Engineer: The surface this minibinder covers is a patch of helices and loops on a CHK kinase-like domain-containing protein from Mycobacteriaceae, where nonpolar side chains lie among arginines and glutamines.

The target sequence is: MVAALALARNEALFYRHARAALSDRIAPRCFAAHAGMGARHLLVLEDVTDRGGDPKALCDDIDFGYARAMMVALGELHAAFWESPRLHGDLRFVRPERDRPGFPLLLRQFRQVRSKLLKSDEYRLPPEVREMAAFVNANDWALHANWEKGPQTVIHGDTHLGNTFGLDDDGVGLLDWQVLYRAPGIRDVAYFLVTSVPVEVRRAHTDELLQTYLDALAANGVADAPTPQQAWDALRLFAFDAWDSCAITLVWPGLQAPENVEKSVERANAAIVDLDVMPVLRRSV

The starting binder, 89 residues long, is: MSKIQQIALKNEILFILKNMEFDSDEEMEKAVHPAADFIGQMAELEPGSDKNEQFKELVTEVGEALIKIYPEFKDVIEEVAKKRIKEVS

Predicted structure:
Amino acid sequence: MVAALALARNEALFYRHARAALSDRIAPRCFAAHAGMGARHLLVLEDVTDRGGDPKALCDDIDFGYARAMMVALGELHAAFWESPRLHGDLRFVRPERDRPGFPLLLRQFRQVRSKLLKSDEYRLPPEVREMAAFVNANDWALHANWEKGPQTVIHGDTHLGNTFGLDDDGVGLLDWQVLYRAPGIRDVAYFLVTSVPVEVRRAHTDELLQTYLDALAANGVADAPTPQQAWDALRLFAFDAWDSCAITLVWPGLQAPENVEKSVERANAAIVDLDVMPVLRRSV
Amino acid sequence: MSKIQQIALKNEILFILKNMEFDSDEEMEKAVHPAADFIGQMAELEPGSDKNEQFKELVTEVGEALIKIYPEFKDVIEEVAKKRIKEVS
């Protein structure tokens, strides 16, 4: 619930300025969008279930096919705004991560979350996760500087499974377009892979899922897409941020339903161990 | 910002700060400066008739509410609020 006022403004501006560049598949249709109007922003959107959309819950166990379709959707999204000059014009509201309203306060909130988890054995964190959390607490500002490196695009910013819907043609669309900031596209990919893909699917298919995303970028006109090695390293770099989004739900009750907390924390803890993140984090400060 | 927007921002900042732990004046100071920055950022994005007066009002209201939550940090909260208000005066 951090920066809720800025988030509502972002969503209205997305539908007003950015939505038209994207296919009907990737997001709800917008019937009205007004930002900065008096006491609230106005947004009238399609109910995606009217065209067969199947909204997911974060705790759902998706298969490889759904995860693959999500990689295609993210490739389409990021290609539409990849290094776009619009980021300096009508899309200026999509800010660099560390320039987002309230970001320094958000970092302090997450430092408190990690500190609370580290002080207690009750959360049963793997040793690799505990080491990562301590390192991030000491280095979070410097680590977040990496969001500003490499090709910049519009990212959704909150790409967990609960913000997705399945389509009749086996495609995937996204809901809740309010976080939005500019960053490397792999940040959205990492967020989904770490929080939302079942452990066994991620272990079996991460290389193929990353390649699917990269192929989707190229198919949509991106000439300078990351190499598979660069995408792998970026996944390992951004993984802590995805883990933070799950970790806060352990500390602040009521942010997610209990089954969502249980599944996402299980997935994220396993991902931090599996991805061996510390070498990448150490060399990225 | 409208009055409804100001109340929402105040409540958000207080929600974040009330769930933090502070072991010293220095730790409180390091949190309240970013909170004032957040107020300033939102005043620029959602301008009203007088953004500087809105900034001063919100910093004062948040500070007063925060002192009720953390009375042991009254002096540092007031010092930061006074400093930040002076910067826009």

Analyst: The binder meets that patch with its first two helices and the loop between them. All the structures and binding outcomes we discuss come from a predictive model, and none is measured.

Engineer: The first trial is M20→A, in that binder loop. What happens?

Analyst: Predicted binding is essentially unchanged. Methionine lies against target R108, Q109 and Q112, while alanine reaches only Q112. Other contacts shift too, with binder A31 now meeting target R108, which may offset the loss. The starting design remains the running best.

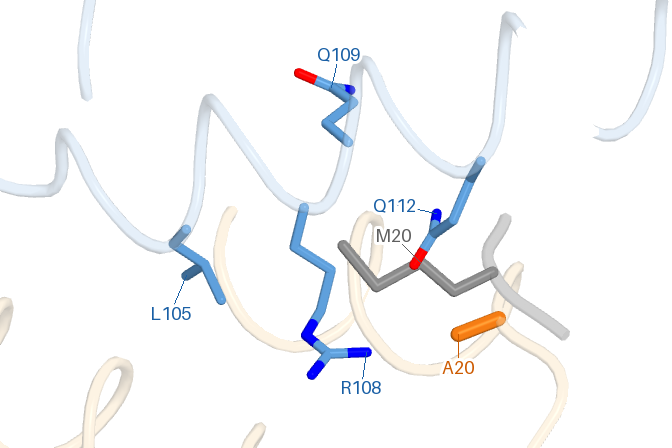
M20→A beside target L105, R108, Q109 and Q112, with the old side chain gray, the new one orange and target residues blue. Only one of the repeated predictions is pictured each time, with dashes for its possible hydrogen bonds; the text follows the consensus of the predictions, so the two can differ.

Engineer: What about I4→T/P47→G, in helices 1 and 2 respectively?

Analyst: Predicted binding is improved, and this becomes the running best. Neither position makes a steady contact with the target before or after, so the contacts don't explain the gain, and neither replacement can be credited alone.

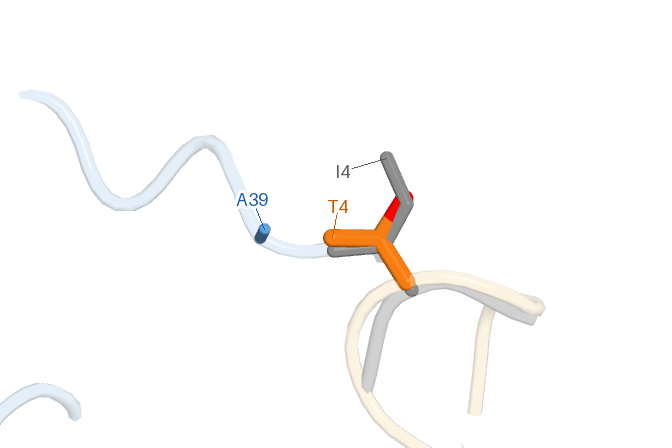
I4→T, shown with target A39.

Engineer: How does E12→H/I16→F, both in helix 1, compare?

Analyst: The modelled interface deteriorates sharply. Histidine still touches target A3 and A4 but loses the glutamate's hydrogen bonds to their backbone. At binder position 16, phenylalanine keeps target L105 and Q109 while exchanging W252 for M1. Either the lost bonds or the bulkier ring could be responsible, and neither replacement is kept.

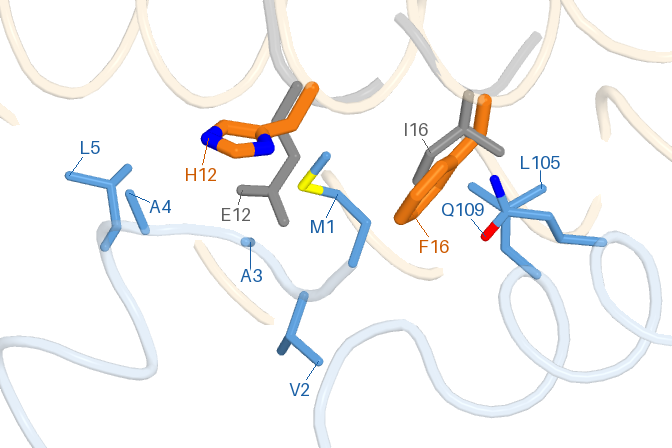
E12→H/I16→F with target M1 through L5, L105 and Q109.

Engineer: And E12→H/P34→W, which adds a change in helix 2 to the histidine?

Analyst: By the model, it is far less likely to bind. In the running best, binder E12 bonds to the target backbone and binder P34 rests on target P104 and L105. The variant cannot be placed reliably, so its contacts are unknown. Tryptophan may be too large there, but the histidine confounds that reading.

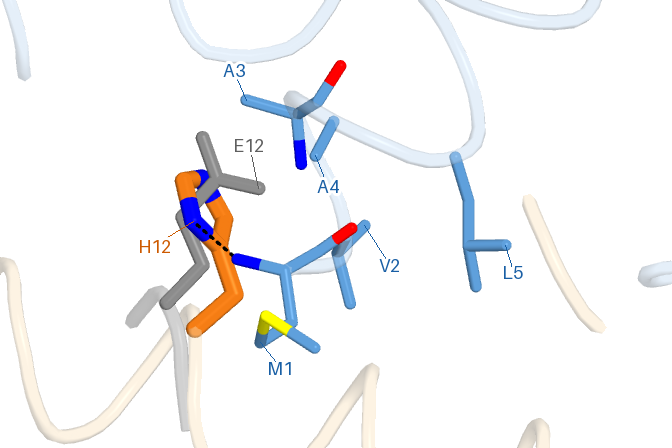
E12→H beside target M1 through L5.

Engineer: What does E12→W/M42→D do, with one replacement in each helix?

Analyst: It greatly reduces predicted binding. Tryptophan touches target M1, V2 and L5 without the old backbone hydrogen bonds. Binder M42 sits against target L5, A6 and P101, whereas aspartate finds no steady partner. A short, charged side chain probably suits that nonpolar patch poorly, though its effect isn't isolated.

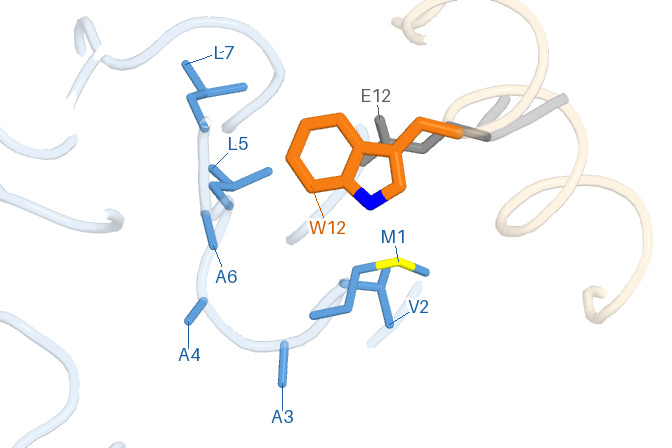
E12→W beside target M1 through L7.

Engineer: Suppose the only replacement is N19→D, at the end of helix 1.

Analyst: Predicted binding is reduced. Asparagine leans on target W252, and aspartate gives that up for a backbone hydrogen bond to target Q112, while binder E21 loses its own bond to Q112. Contacts with target Q109 and P104 also drop away. One inference is that a negative charge is a poorer neighbor for the tryptophan ring than a neutral amide.

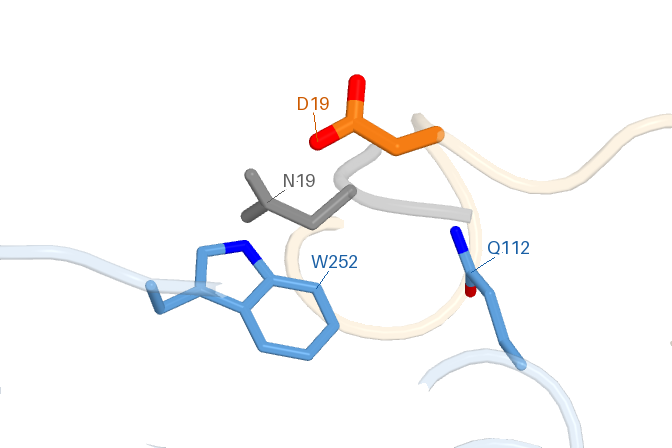
N19→D with target Q112 and W252.

Engineer: How does K30→E/Q41→K, in helix 2, fare?

Analyst: It is about as likely to bind, by the model, so the running best stays. Binder position 30 keeps its backbone hydrogen bond to target R108 but stops nestling against it. Lysine at 41 still touches target P101 and trades a hydrogen bond to the G102 backbone for a salt bridge with D99. It also approaches target R95, whose like charge may cancel the benefit.

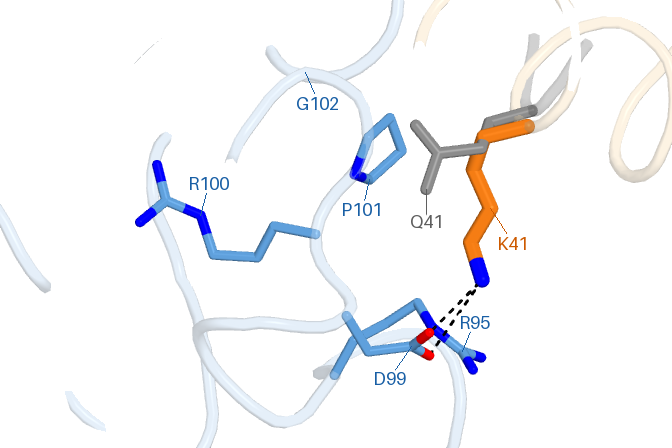
Q41→K among target R95, D99, R100, P101 and G102.

Engineer: Take E12→W/E46→R, in helices 1 and 2.

Analyst: The modelled interface deteriorates badly. Tryptophan retains only target A3, with no hydrogen bond. Binder E46 forms a salt bridge with target R9, and arginine puts a positive charge there instead, although it bonds to the backbone of target G38. Repulsion is a plausible cost, but the tryptophan may contribute as well.

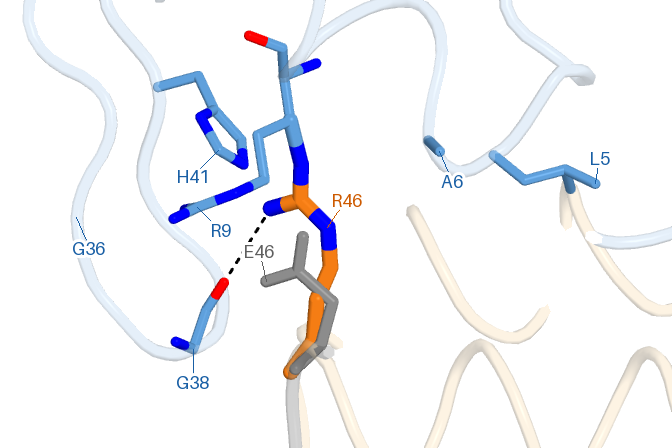
E46→R near target R9, G36, G38 and H41.

Engineer: What comes of P34→A alone, in helix 2?

Analyst: A large reduction in predicted binding. Proline fits against target P104 and L105, while alanine only grazes them and R108. Binder K30 also loses its backbone bond to target R108, and a new salt bridge from binder E27 to that arginine doesn't make up the difference. This suggests position 34 needs substantial contact with the target helix.

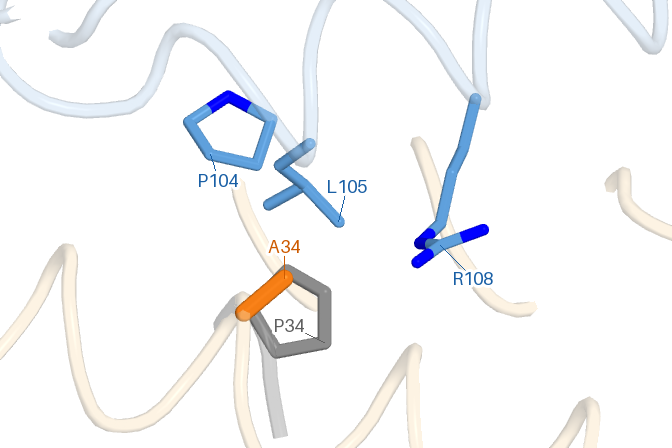
P34→A facing target P104, L105 and R108.

Engineer: And F15→A/N19→L, a turn apart in helix 1?

Analyst: The model makes this design much less likely to bind. Both original residues touch target W252. Leucine preserves its contact, but alanine has none that persists, so removing the phenylalanine ring is the likelier cause, though the pair can't prove it.

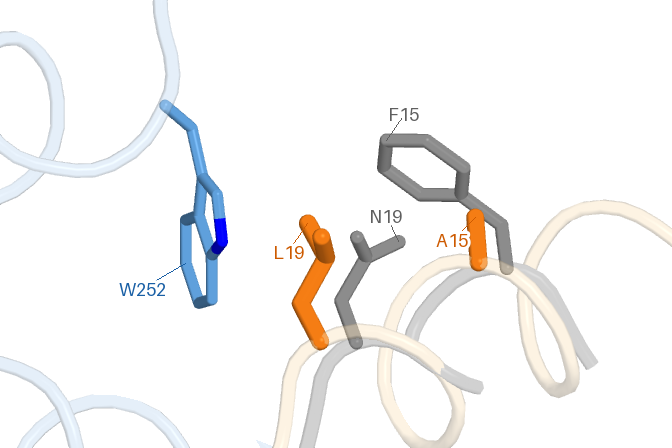
F15→A/N19→L beside target W252.

Engineer: Staying in helix 1, what about Q5→M/F15→V?

Analyst: Predicted binding is reduced. Methionine keeps the glutamine's contact with target L5 and adds G38, while valine only brushes target W252. That again suggests W252 favors a broad partner at binder position 15, with the caveat that two residues change together.

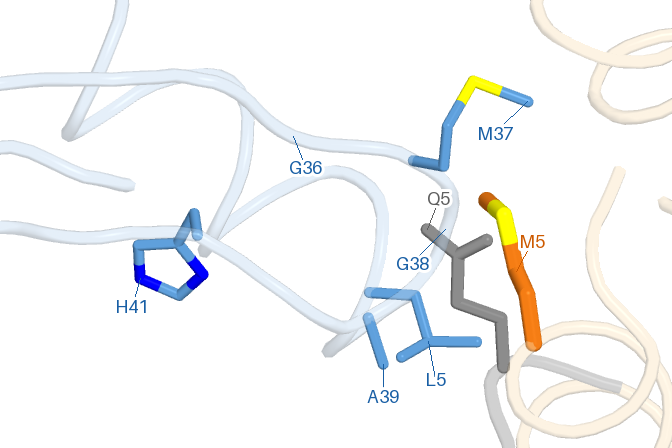
Q5→M with target L5, G36 through A39, and H41.

Engineer: How does I16→V/A35→P, in helices 1 and 2, turn out?

Analyst: It is far less likely to bind, by the model, which finds no dependable placement for it. In the running best, binder I16 touches target L105, Q109 and W252, and binder A35 just reaches L105. A second proline directly after binder P34 could distort the helix, and valine offers less surface, but both explanations are conjecture.

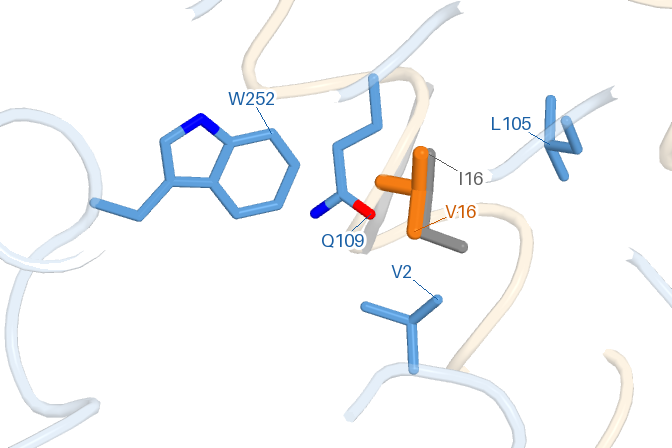
I16→V laid onto the earlier design's pose, with target V2, L105, Q109 and W252.

Engineer: What is the effect of K30→Y, in helix 2?

Analyst: The modelled interface deteriorates. Tyrosine lies against target R108 as lysine does, but the backbone hydrogen bond disappears. The earlier variant with glutamate here keeps that bond and holds level, so the bond may matter in this setting. The running best still carries only I4→T/P47→G.

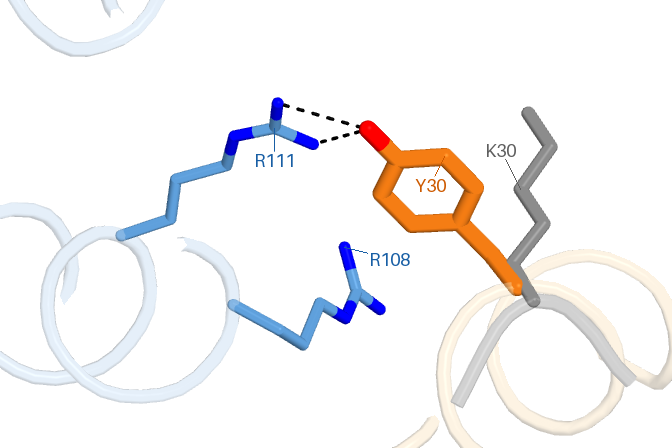
K30→Y near target R108 and R111.

Engineer: Consider E12→Q/P34→E, one in each helix.

Analyst: Predicted binding is improved, giving a new running best. Glutamine hydrogen-bonds to the backbone of target V2 in place of A3 and A4. Glutamate at 34 keeps the proline's contacts with target P104 and L105 and adds a salt bridge to R108. Binder I13 and F38 also reach target L105, although some contacts with target W252, Q109 and Q112 go. Unlike alanine, glutamate seems long enough to cover the patch while pairing with its charge, but the gain belongs to the two replacements jointly.

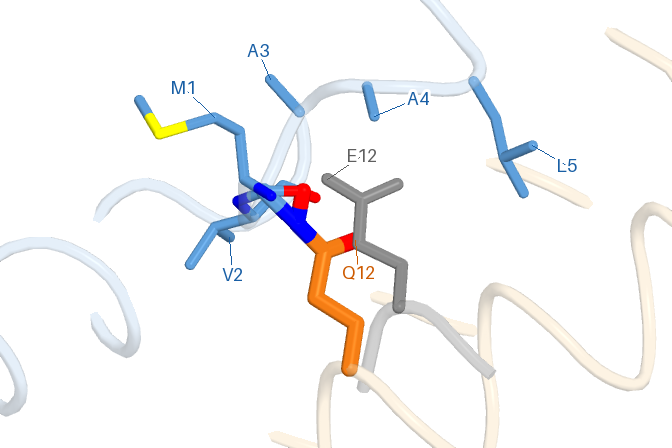
E12→Q beside target M1 through L5.

Engineer: From there, what does Q12→V/I13→Y do in helix 1?

Analyst: The modelled interface deteriorates steeply, so the running best stands. Valine's side chain cannot make the hydrogen bond to target V2, and it only skims M1, A3 and A4. Tyrosine, despite its size, makes less contact with target L105 than isoleucine does. Either loss could account for the result.

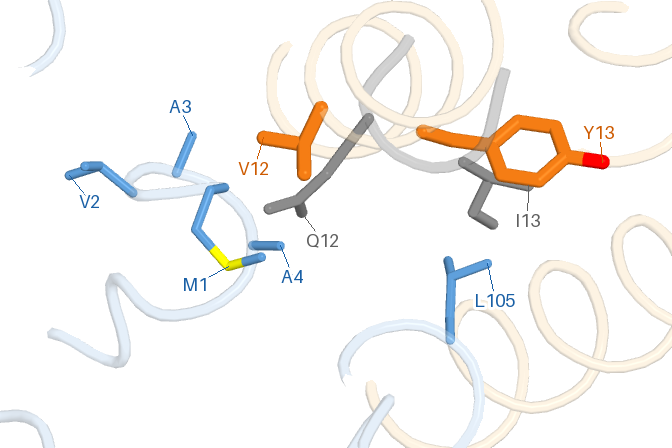
Q12→V/I13→Y with target M1 through A4 and L105.

Engineer: And the loop replacement M20→A, now on this running best?

Analyst: The design is more likely to bind, by the model, and the replacement is kept. Methionine here touches only target Q112, which alanine scarcely reaches. Binder I16 gains a backbone hydrogen bond to Q112, and binder M42 shifts from target A6 to L7. The same replacement is neutral in the starting design, where methionine also meets target R108 and Q109. Perhaps there is now less to lose, and trimming it lets helix 1 settle.

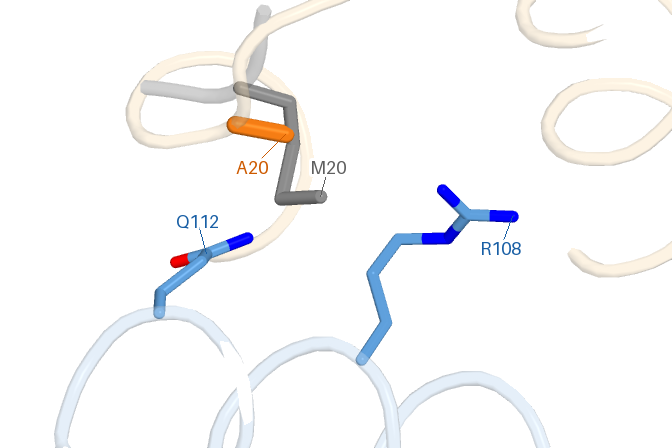
M20→A beside target R108 and Q112.

Engineer: Which design is best overall?

Analyst: The one carrying I4→T/E12→Q/M20→A/P34→E/P47→G. Its predicted binding is greatly improved over the start, and its interface is modelled with confidence.

Its sequence is: MSKTQQIALKNQILFILKNAEFDSDEEMEKAVHEAADFIGQMAELEGGSDKNEQFKELVTEVGEALIKIYPEFKDVIEEVAKKRIKEVS

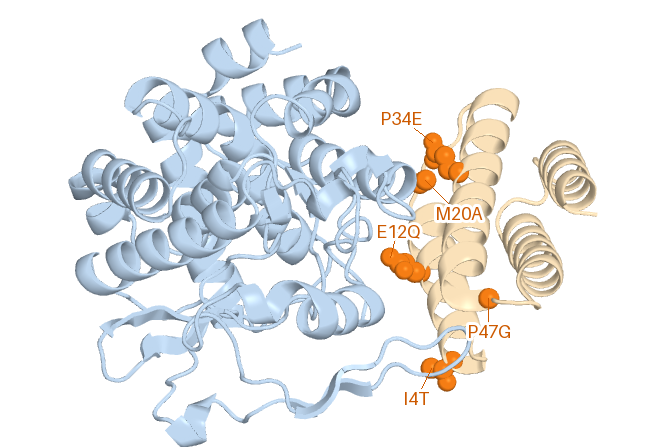
The whole final complex, with the target pale blue, the binder pale orange and side chains that differ from the start as orange spheres.

Engineer: So what does this target want from a binder?

Analyst: The predictions favor a nonpolar center, with binder I13, I16 and F38 around target L105, binder F38 and M42 on target P101, and a large ring at binder position 15 against target W252. Around it they favor acidic side chains facing the target's positive charges: binder E34, E46 and E21 pair with target R108, R9 and K119, respectively. Binder position 34 also needs to cover target P104 and L105, and binder Q41 supplies a hydrogen bond to the backbone of target G102.

At binder position 12, the favored designs have glutamate or glutamine, although Q12 shows no steady contact in the final complex, and histidine, tryptophan and valine appear only in paired trials. Alanine at 20 helps in the later context. The predictions disfavor alanine at 34, aspartate at 19 and tyrosine at 30. With less certainty, since these come in pairs, they also argue against shrinking binder F15, putting aspartate at 42 or proline at 35, and facing target R9 with another positive charge.